Side chains at the interface of a minibinder and IscA

A phenylalanine on a surface strand was the landmark of this site on IscA, an Fe-S cluster assembly iron-binding protein from Bacteroidota. The site also offered a threonine and several isoleucines on strands, a histidine on a helix, and charged loops.

Target sequence: MKIRIKDNSVRFRLTQSEVRDLGGHGIITSFTEFTDRPFIYIVEKTNGETLTASFVENKIVMQMPEKMVQELVNTDRVGFDGEAGVVKLLIEKDFVCLDNSVEDQSDNFPNPNMTC

Starting binder, 94 residues: NPSSEYDPYIIASNAGLMSPRYFRKAIRLAEAYIRRARGALSRGERRRLARAIRLIRLTIEEARREQGGSPEIAELLRRLREVRREFRELLRAQ

In silico complex, binder last:
């Protein structure tokens, strides 16, 4: 699972299997093993109405409403946006990018426009 | 896939929410997975098991920092260490 943080902006990108795991199991987790403390980022399905997130200690948890999860799983919808106070939130499918030859993209979504 | 309910990485992800309820859920699901884990695992299944082992270790370390001192938490973390050990034995048997 990819995360991008730029100032007050947080973006998650999910591959095909990650979208299926979120839909089928209601959670997907990733981590970066810094030596002092790991950084953990999670998407969890919720009964809420809006996309939200929290940052507690070393964890970012994005709360994604069930309806948004089902739409992401069952349709061609690219993603959703929301907010956590001043923090802008984005969650979207991770599409194949032809300009990136270094990354393993075998689980990425087919890109209809061939651009990132 | 009928075994998706018992995916070891999803089990570990539940523990990663770091509450007593989710620790108990992860332990219950892990015990069921271990009972059903017969025969060879695919390459993908082995990768997910290996990733689960790492996530459980990280979860235990973080839970000790944030939730230390409670007898209930200490017992649940002991049981999670046993789950991690059993997952490692299962992976080594492949």
């Amino acid at each position: 699972m990819k995360i991008r943080i730029k100032d007050n902006s947080v973006r998650f990108r999910l591959t095909q299997s990650e979208v299926r795991d979120l839909g089928g199991h209601g959670i997907i987790t990733s981590f970066t093993e810094f030596t002092d403390r790991p950084f953990i980022y999670i998407v969890e399905k919720t009964n809420g109405e809006t996309l939200t997130a929290s940052f507690v200690e070393n964890k970012i948890v994005m709360q994604m409403p069930e309806k948004m999860v089902q739409e992401l799983v069952n349709t061609d919808r690219v993603g959703f946006d929301g907010e956590a106070g001043v923090v802008k939130l984005l969650i979207e499918k991770d599409f194949v990018c032809l300009d990136n030859s270094v990354e393993d993209q075998s689980d990425n979504f087919p890109n209809p426009n061939m651009t990132c | 896939n009928p075994s998706s309910e018992y995916d070891p990485y999803i089990i570990a992800s539940n523990a990663g929410l770091m509450s007593p309820r989710y620790f108990r859920k992860a332990i219950r699901l892990a015990e069921a997975y271990i009972r059903r884990a017969r025969g060879a695992l695919s390459r993908g299944e082995r990768r997910r098991l290996a990733r689960a082992i790492r996530l459980i270790r990280l979860t235990i370390e973080e839970a000790r920092r944030e939730q230390g001192g409670s007898p209930e938490i200490a017992e649940l973390l002991r049981r999670l260490r046993e789950v991690r050990r059993e997952f490692r034995e299962l992976l080594r048997a492949q």

Every structure and outcome here was predicted by computer, and none was tested at the bench.

The binder's first helix lay against target H25, I27 and T29, while its third crossed the phenylalanine, F31, and reached target E33 and R37. All substitutions were in the binder, and each variant was built on and compared with the running best, initially the starting design.

1. I10Y replaced a first-helix isoleucine that rested against target D21 and H25. Predicted affinity decreased sharply. The binder could no longer be placed reliably, so no contacts were available to explain the loss.

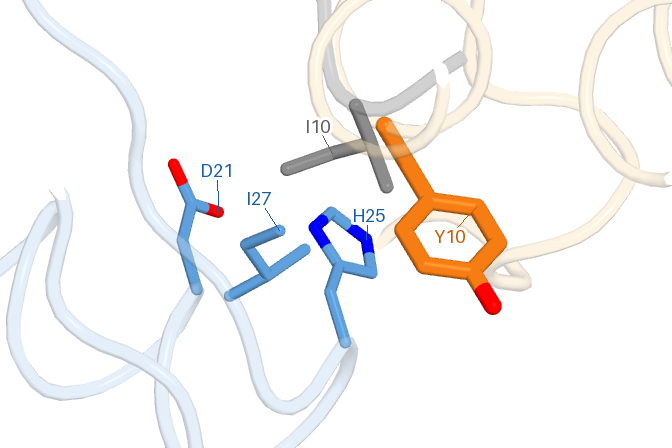
I10Y beside target D21, H25 and I27, with the old side chain in gray, the new one in orange and target residues in blue. Only one of the repeated predictions is pictured each time, with dashes for its possible hydrogen bonds; the description keeps to bonds found in a majority of the models.

2. I10T changed the same isoleucine, while L55R and L58R replaced two third-helix leucines on target F31. Binder L55 also touched target T29, and L58 reached target E33 and P38. The variant scored far below the running best and had no dependable binding mode. Charges beside the aromatic ring may have spoiled a hydrophobic patch, though I10T could have contributed.

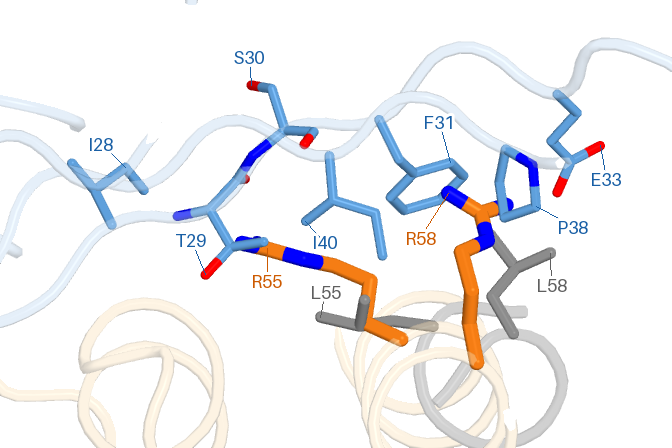
L55R and L58R, overlaid on the earlier pose, near target T29, F31, E33 and P38.

3. L58R was next combined with S4P, at a loop serine whose backbone hydrogen-bonded to target H25, and A93S, at a fourth-helix alanine without lasting target contact. This combination underperformed badly in silico, and its placement was uncertain. Arginine at 58 was shared with the previous variant, making it a reasonable suspect.

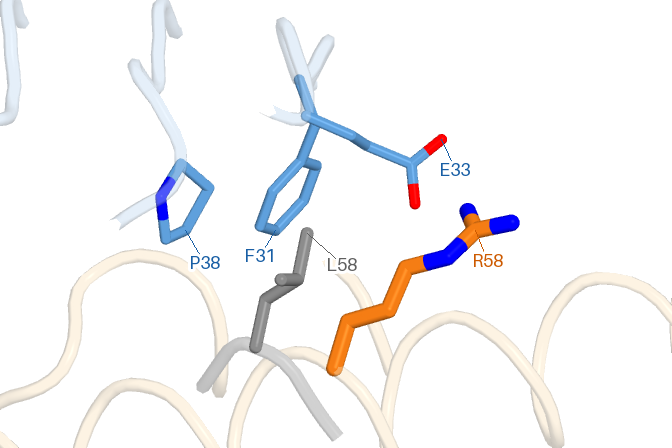
L58R with target F31, E33 and P38.

4. S13Y changed a first-helix serine that sat against target I27 and hydrogen-bonded to T29. The result was a large decrease in predicted affinity. No trustworthy complex emerged, but a ring was plausibly too bulky where the helix approached the strand.

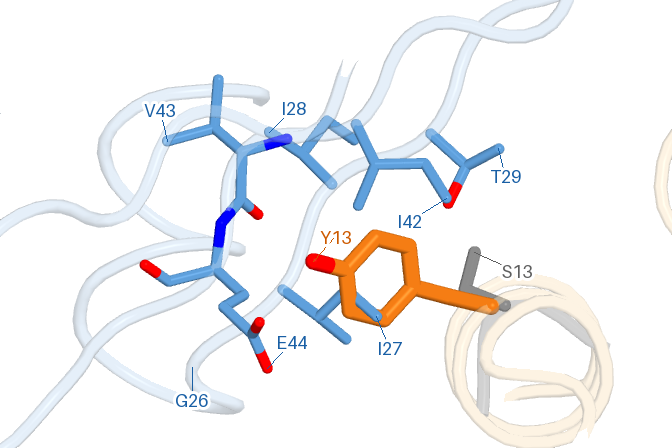
S13Y, overlaid on the earlier pose, among target I27, T29 and I42.

5. L17I altered a first-helix leucine lying on target I27 and I42. With it came L58R and R65A, the latter removing a third-helix arginine that touched target R37 and hydrogen-bonded to the backbone of D36. The variant scored far below the running best. Its position was unresolved, and although suspicion again fell on L58R, the three effects could not be separated.

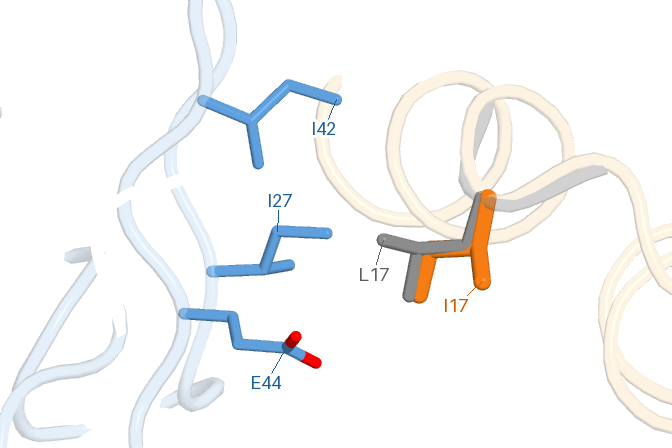
L17I, overlaid on the earlier pose, beside target I27, I42 and E44.

6. S13F put phenylalanine in place of the serine facing target I27 and T29. Predicted affinity decreased steeply, with no settled arrangement of the two chains. Since tyrosine had behaved alike, bulk and loss of the serine's hydrogen bond were the likely causes.

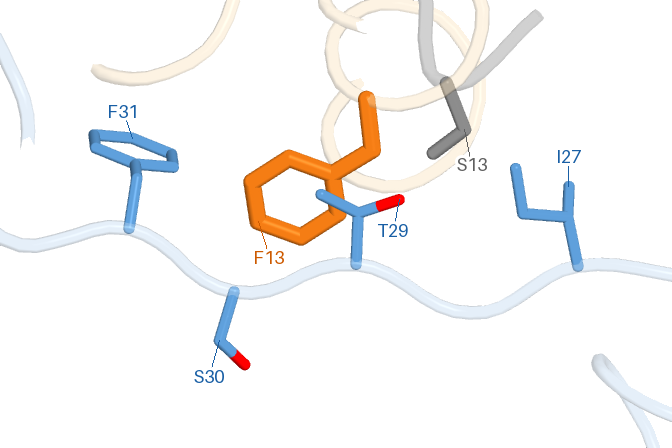
S13F with target I27, T29, S30 and F31.

7. E5Q changed a loop residue that grazed target H25, and S13Q changed the serine on target T29. E62R reversed the charge of a third-helix glutamate that formed a salt bridge with target R37 and touched P38 and N58. Together they greatly underperformed in silico, leaving the docking in doubt. Crowding at 13 and repulsion at 62 were both possible explanations.

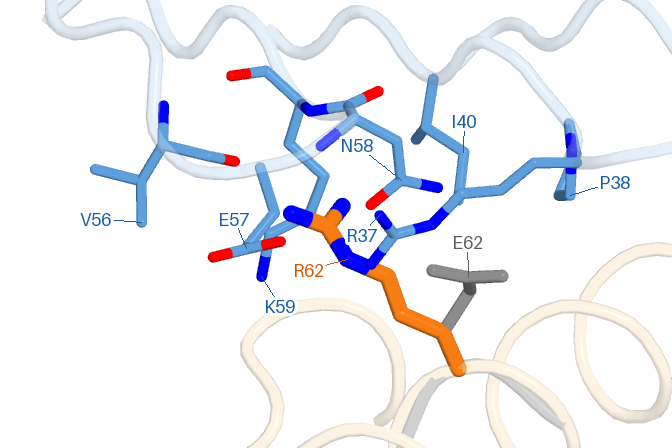
E62R, overlaid on the earlier pose, near target R37, P38 and N58.

8. E62R alone replaced that salt-bridge partner of target R37. It scored below the running best, though by less than the triple substitution had. The modelled complex was unreliable, but exchanging an attractive pair for two neighbouring positive charges offered a likely reason.

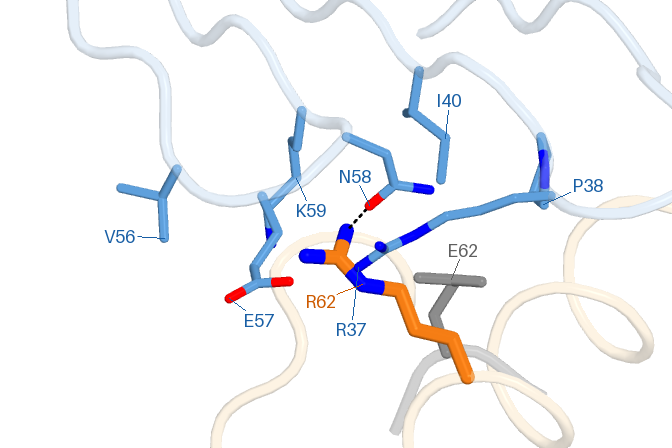
E62R with target R37, P38, E57 and N58.

9. G16A added a methyl group to a first-helix glycine that only brushed target I42 and K59. Predicted affinity increased greatly, and this became the running best. The backbone of binder A16 hydrogen-bonded to target K59, and neighbouring L17 gained contact with target E44. Alanine favors a helix far more than glycine does, so it probably steadied this stretch against the target.

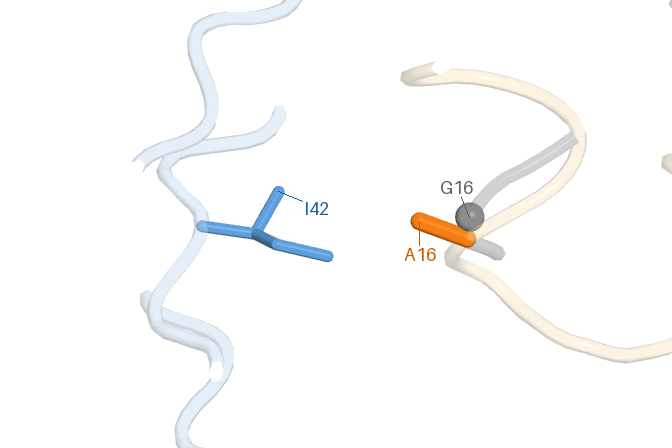
G16A beside target I42.

10. A16T changed the new alanine, bonded through its backbone to target K59. In the third helix, R57N and E66S replaced the salt-bridge partners of target E33 and R37, respectively. The variant underperformed in silico. Binder T16 kept the backbone bond and touched target T29, but both salt bridges disappeared, and binder E62 lost contact with target P38. Those losses may have outweighed anything threonine added.

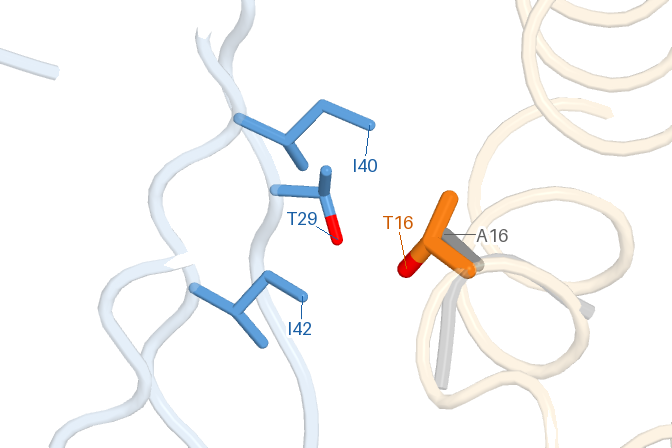
A16T among target T29, I40 and I42.

11. I10Y again replaced the isoleucine on target D21 and H25, now with A16 present in the binder. Predicted affinity was essentially unchanged, and the substitution was not kept. The tyrosine lay on target H25 and I27, while binder D7 met H25 and approached the like-charged target D21. The contrast with the first variant suggested that a steadier helix let the interface accommodate the ring.

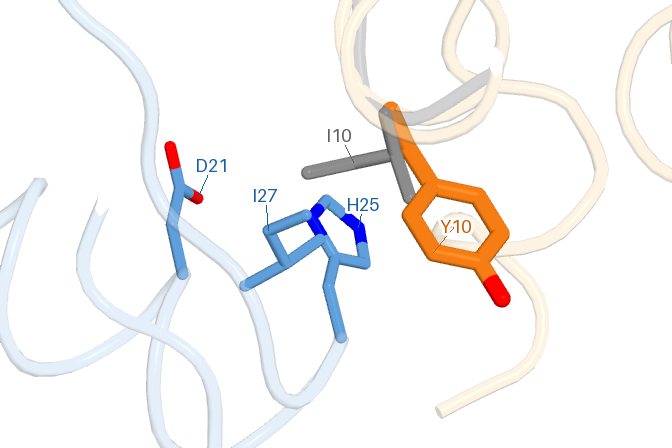
I10Y with target D21, H25 and I27.

12. E5Q, at the fringe near target H25, was joined by S13I, facing target I27 and T29, and Y22E, which removed a second-helix tyrosine hydrogen-bonded to target E44. This set scored far below the running best and yielded no credible placement. A branched side chain may have crowded position 13, and the new glutamate may have repelled target E44.

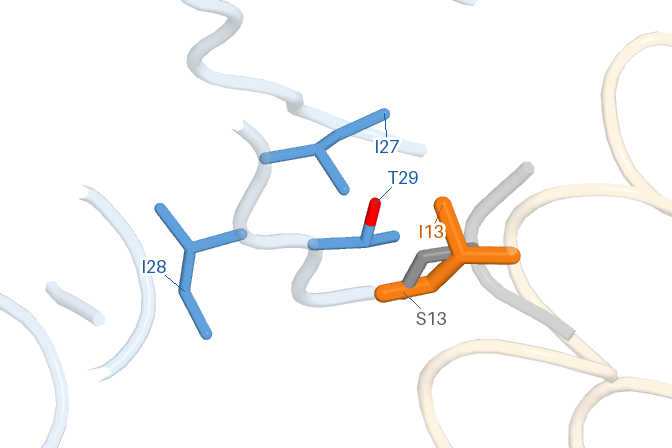
S13I against target I27, I28 and T29.

13. S4P, Y22M and L58Q replaced, in turn, the serine on target H25, the tyrosine bonded to target E44 and the leucine over target F31. Predicted affinity decreased by a wide margin. Binder P4 still met H25, but M22 made no lasting contact. Binder Q58 touched target F31 and P38 and hydrogen-bonded to E33, while binder E62 gained a bond to target N58. The new bonds apparently did not compensate, perhaps because a polar amide suited the aromatic patch poorly, though no substitution was isolated.

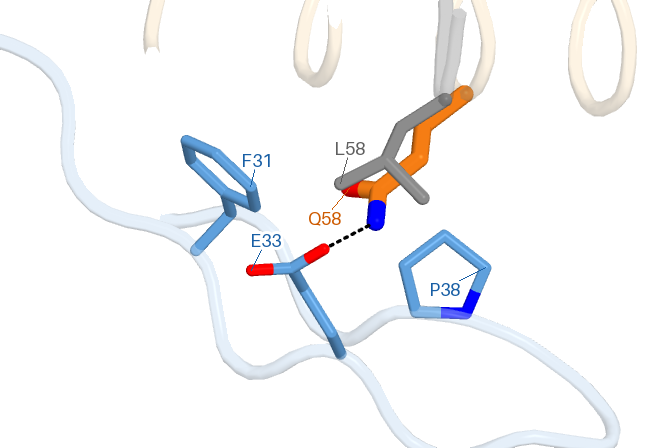
L58Q with target F31, E33 and P38.

14. N14I replaced a first-helix asparagine in glancing contact with target I27. It outperformed the running best in silico and was carried forward with A16. The isoleucine also only skimmed I27, so the contacts did not explain the gain. Better helix formation or packing within the binder was one possibility.

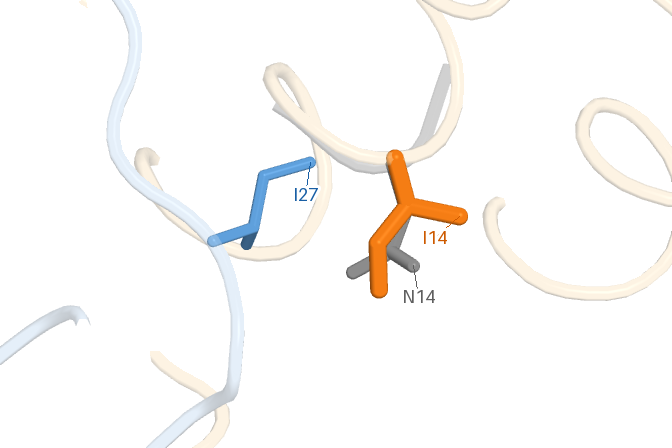
N14I beside target I27.

15. L55T, R65Y and E66R all fell in the third helix. The leucine had covered target T29 and F31, the arginine had bonded to the backbone of target D36, and the glutamate had paired with target R37 beside E57. A large decrease in predicted affinity followed, without a well-defined complex. Reduced hydrophobic cover and a positive charge near R37 could each have contributed.

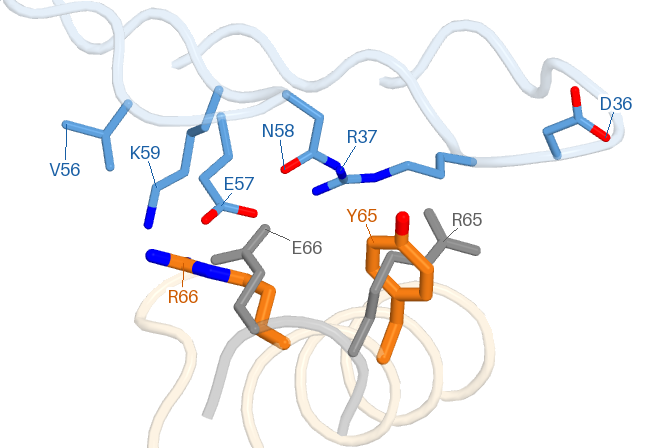
R65Y and E66R near target D36, R37 and E57.

16. Y9N removed a first-helix tyrosine that touched target T29 and F31 and hydrogen-bonded to the T29 backbone. R51M and L58M changed two more binder residues resting on F31. The variant scored below the running best. Binder M58 retained the leucine's partners, but N9 lost steady contact, M51 scarcely reached F31, and E62 left target P38. Thinner packing around the phenylalanine was a plausible cause.

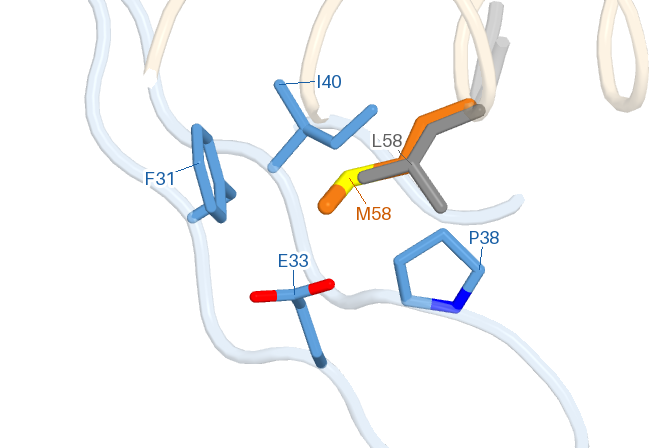
L58M among target F31, E33, P38 and I40.

17. Y9M replaced that same tyrosine on target T29 and F31, I10Y replaced the isoleucine on target H25, and M18G removed a loop methionine lying against target K59. Predicted affinity increased, and all three entered the running best. Binder M9 and G18 made only faint contact, and Y22 lost its bond to target E44. However, binder Y10 spanned target H25 and I27, binder D7 and the S4 backbone engaged H25, and binder R51 now bonded to the target T29 backbone. This rearrangement may have repaid the losses, but no single substitution could be credited.

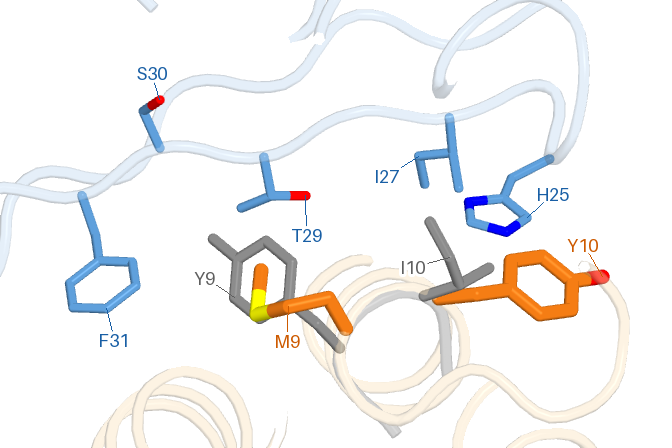
Y9M and I10Y with target H25, I27, T29 and F31.

18. S13T added a methyl group to the serine that touched target I27 and hydrogen-bonded to T29. It scored far below the running best and was dropped. Threonine kept the hydrogen bond and pressed against both residues, but binder L17 lost target I42, and binder R65 no longer rested on target R37. Even this small branch seemed to wedge the surfaces apart, consistent with the larger residues tried there.

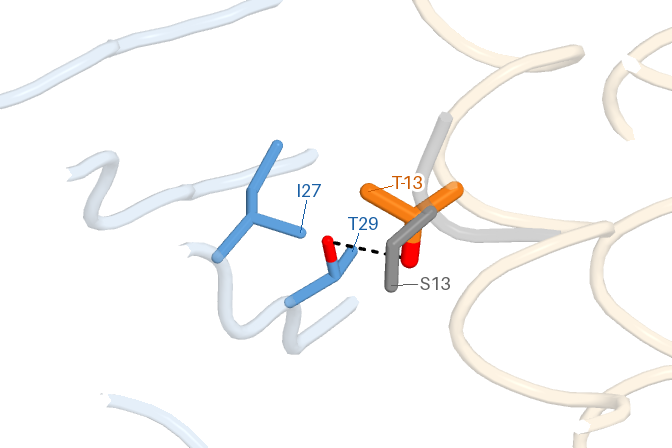
S13T beside target I27 and T29.

The best design overall was variant 17, which carried Y9M, I10Y, N14I, G16A and M18G. It scored far above the start, and its interface was predicted with confidence.

Final sequence: NPSSEYDPMYIASIAALGSPRYFRKAIRLAEAYIRRARGALSRGERRRLARAIRLIRLTIEEARREQGGSPEIAELLRRLREVRREFRELLRAQ

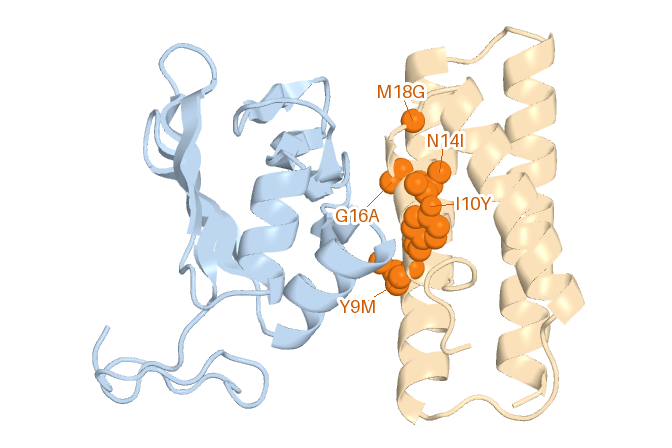
The whole final complex, with the target in pale blue, the binder in pale orange and side chains that differ from the start as orange spheres.

Along target I27 and T29, the predictions favored a close-fitting first helix. Binder position 13 did best as serine, small and able to hydrogen-bond, and even threonine was costly. Alanine outscored glycine at 16, isoleucine outscored asparagine at 14, and L17 supplied hydrophobic contact with target I27 and I42. Tyrosine at 10 covered target H25 and I27, but was tolerated only in designs containing A16.

Around target F31, the favored designs kept leucines at binder positions 55 and 58, flanked by R51 and R54. Every variant with a polar or charged replacement for either leucine fared much worse, although each carried other substitutions too. At the rim, binder R48 paired with target D21, binder R54 and R57 with target E33, and binder E62 and E66 with target R37. The predictions thus favored a snug helix, nonpolar cover for the phenylalanine and complementary charges around it, and argued against bulk at 13, glycine at 16, polar side chains at 55 and 58, and a positive charge at 62.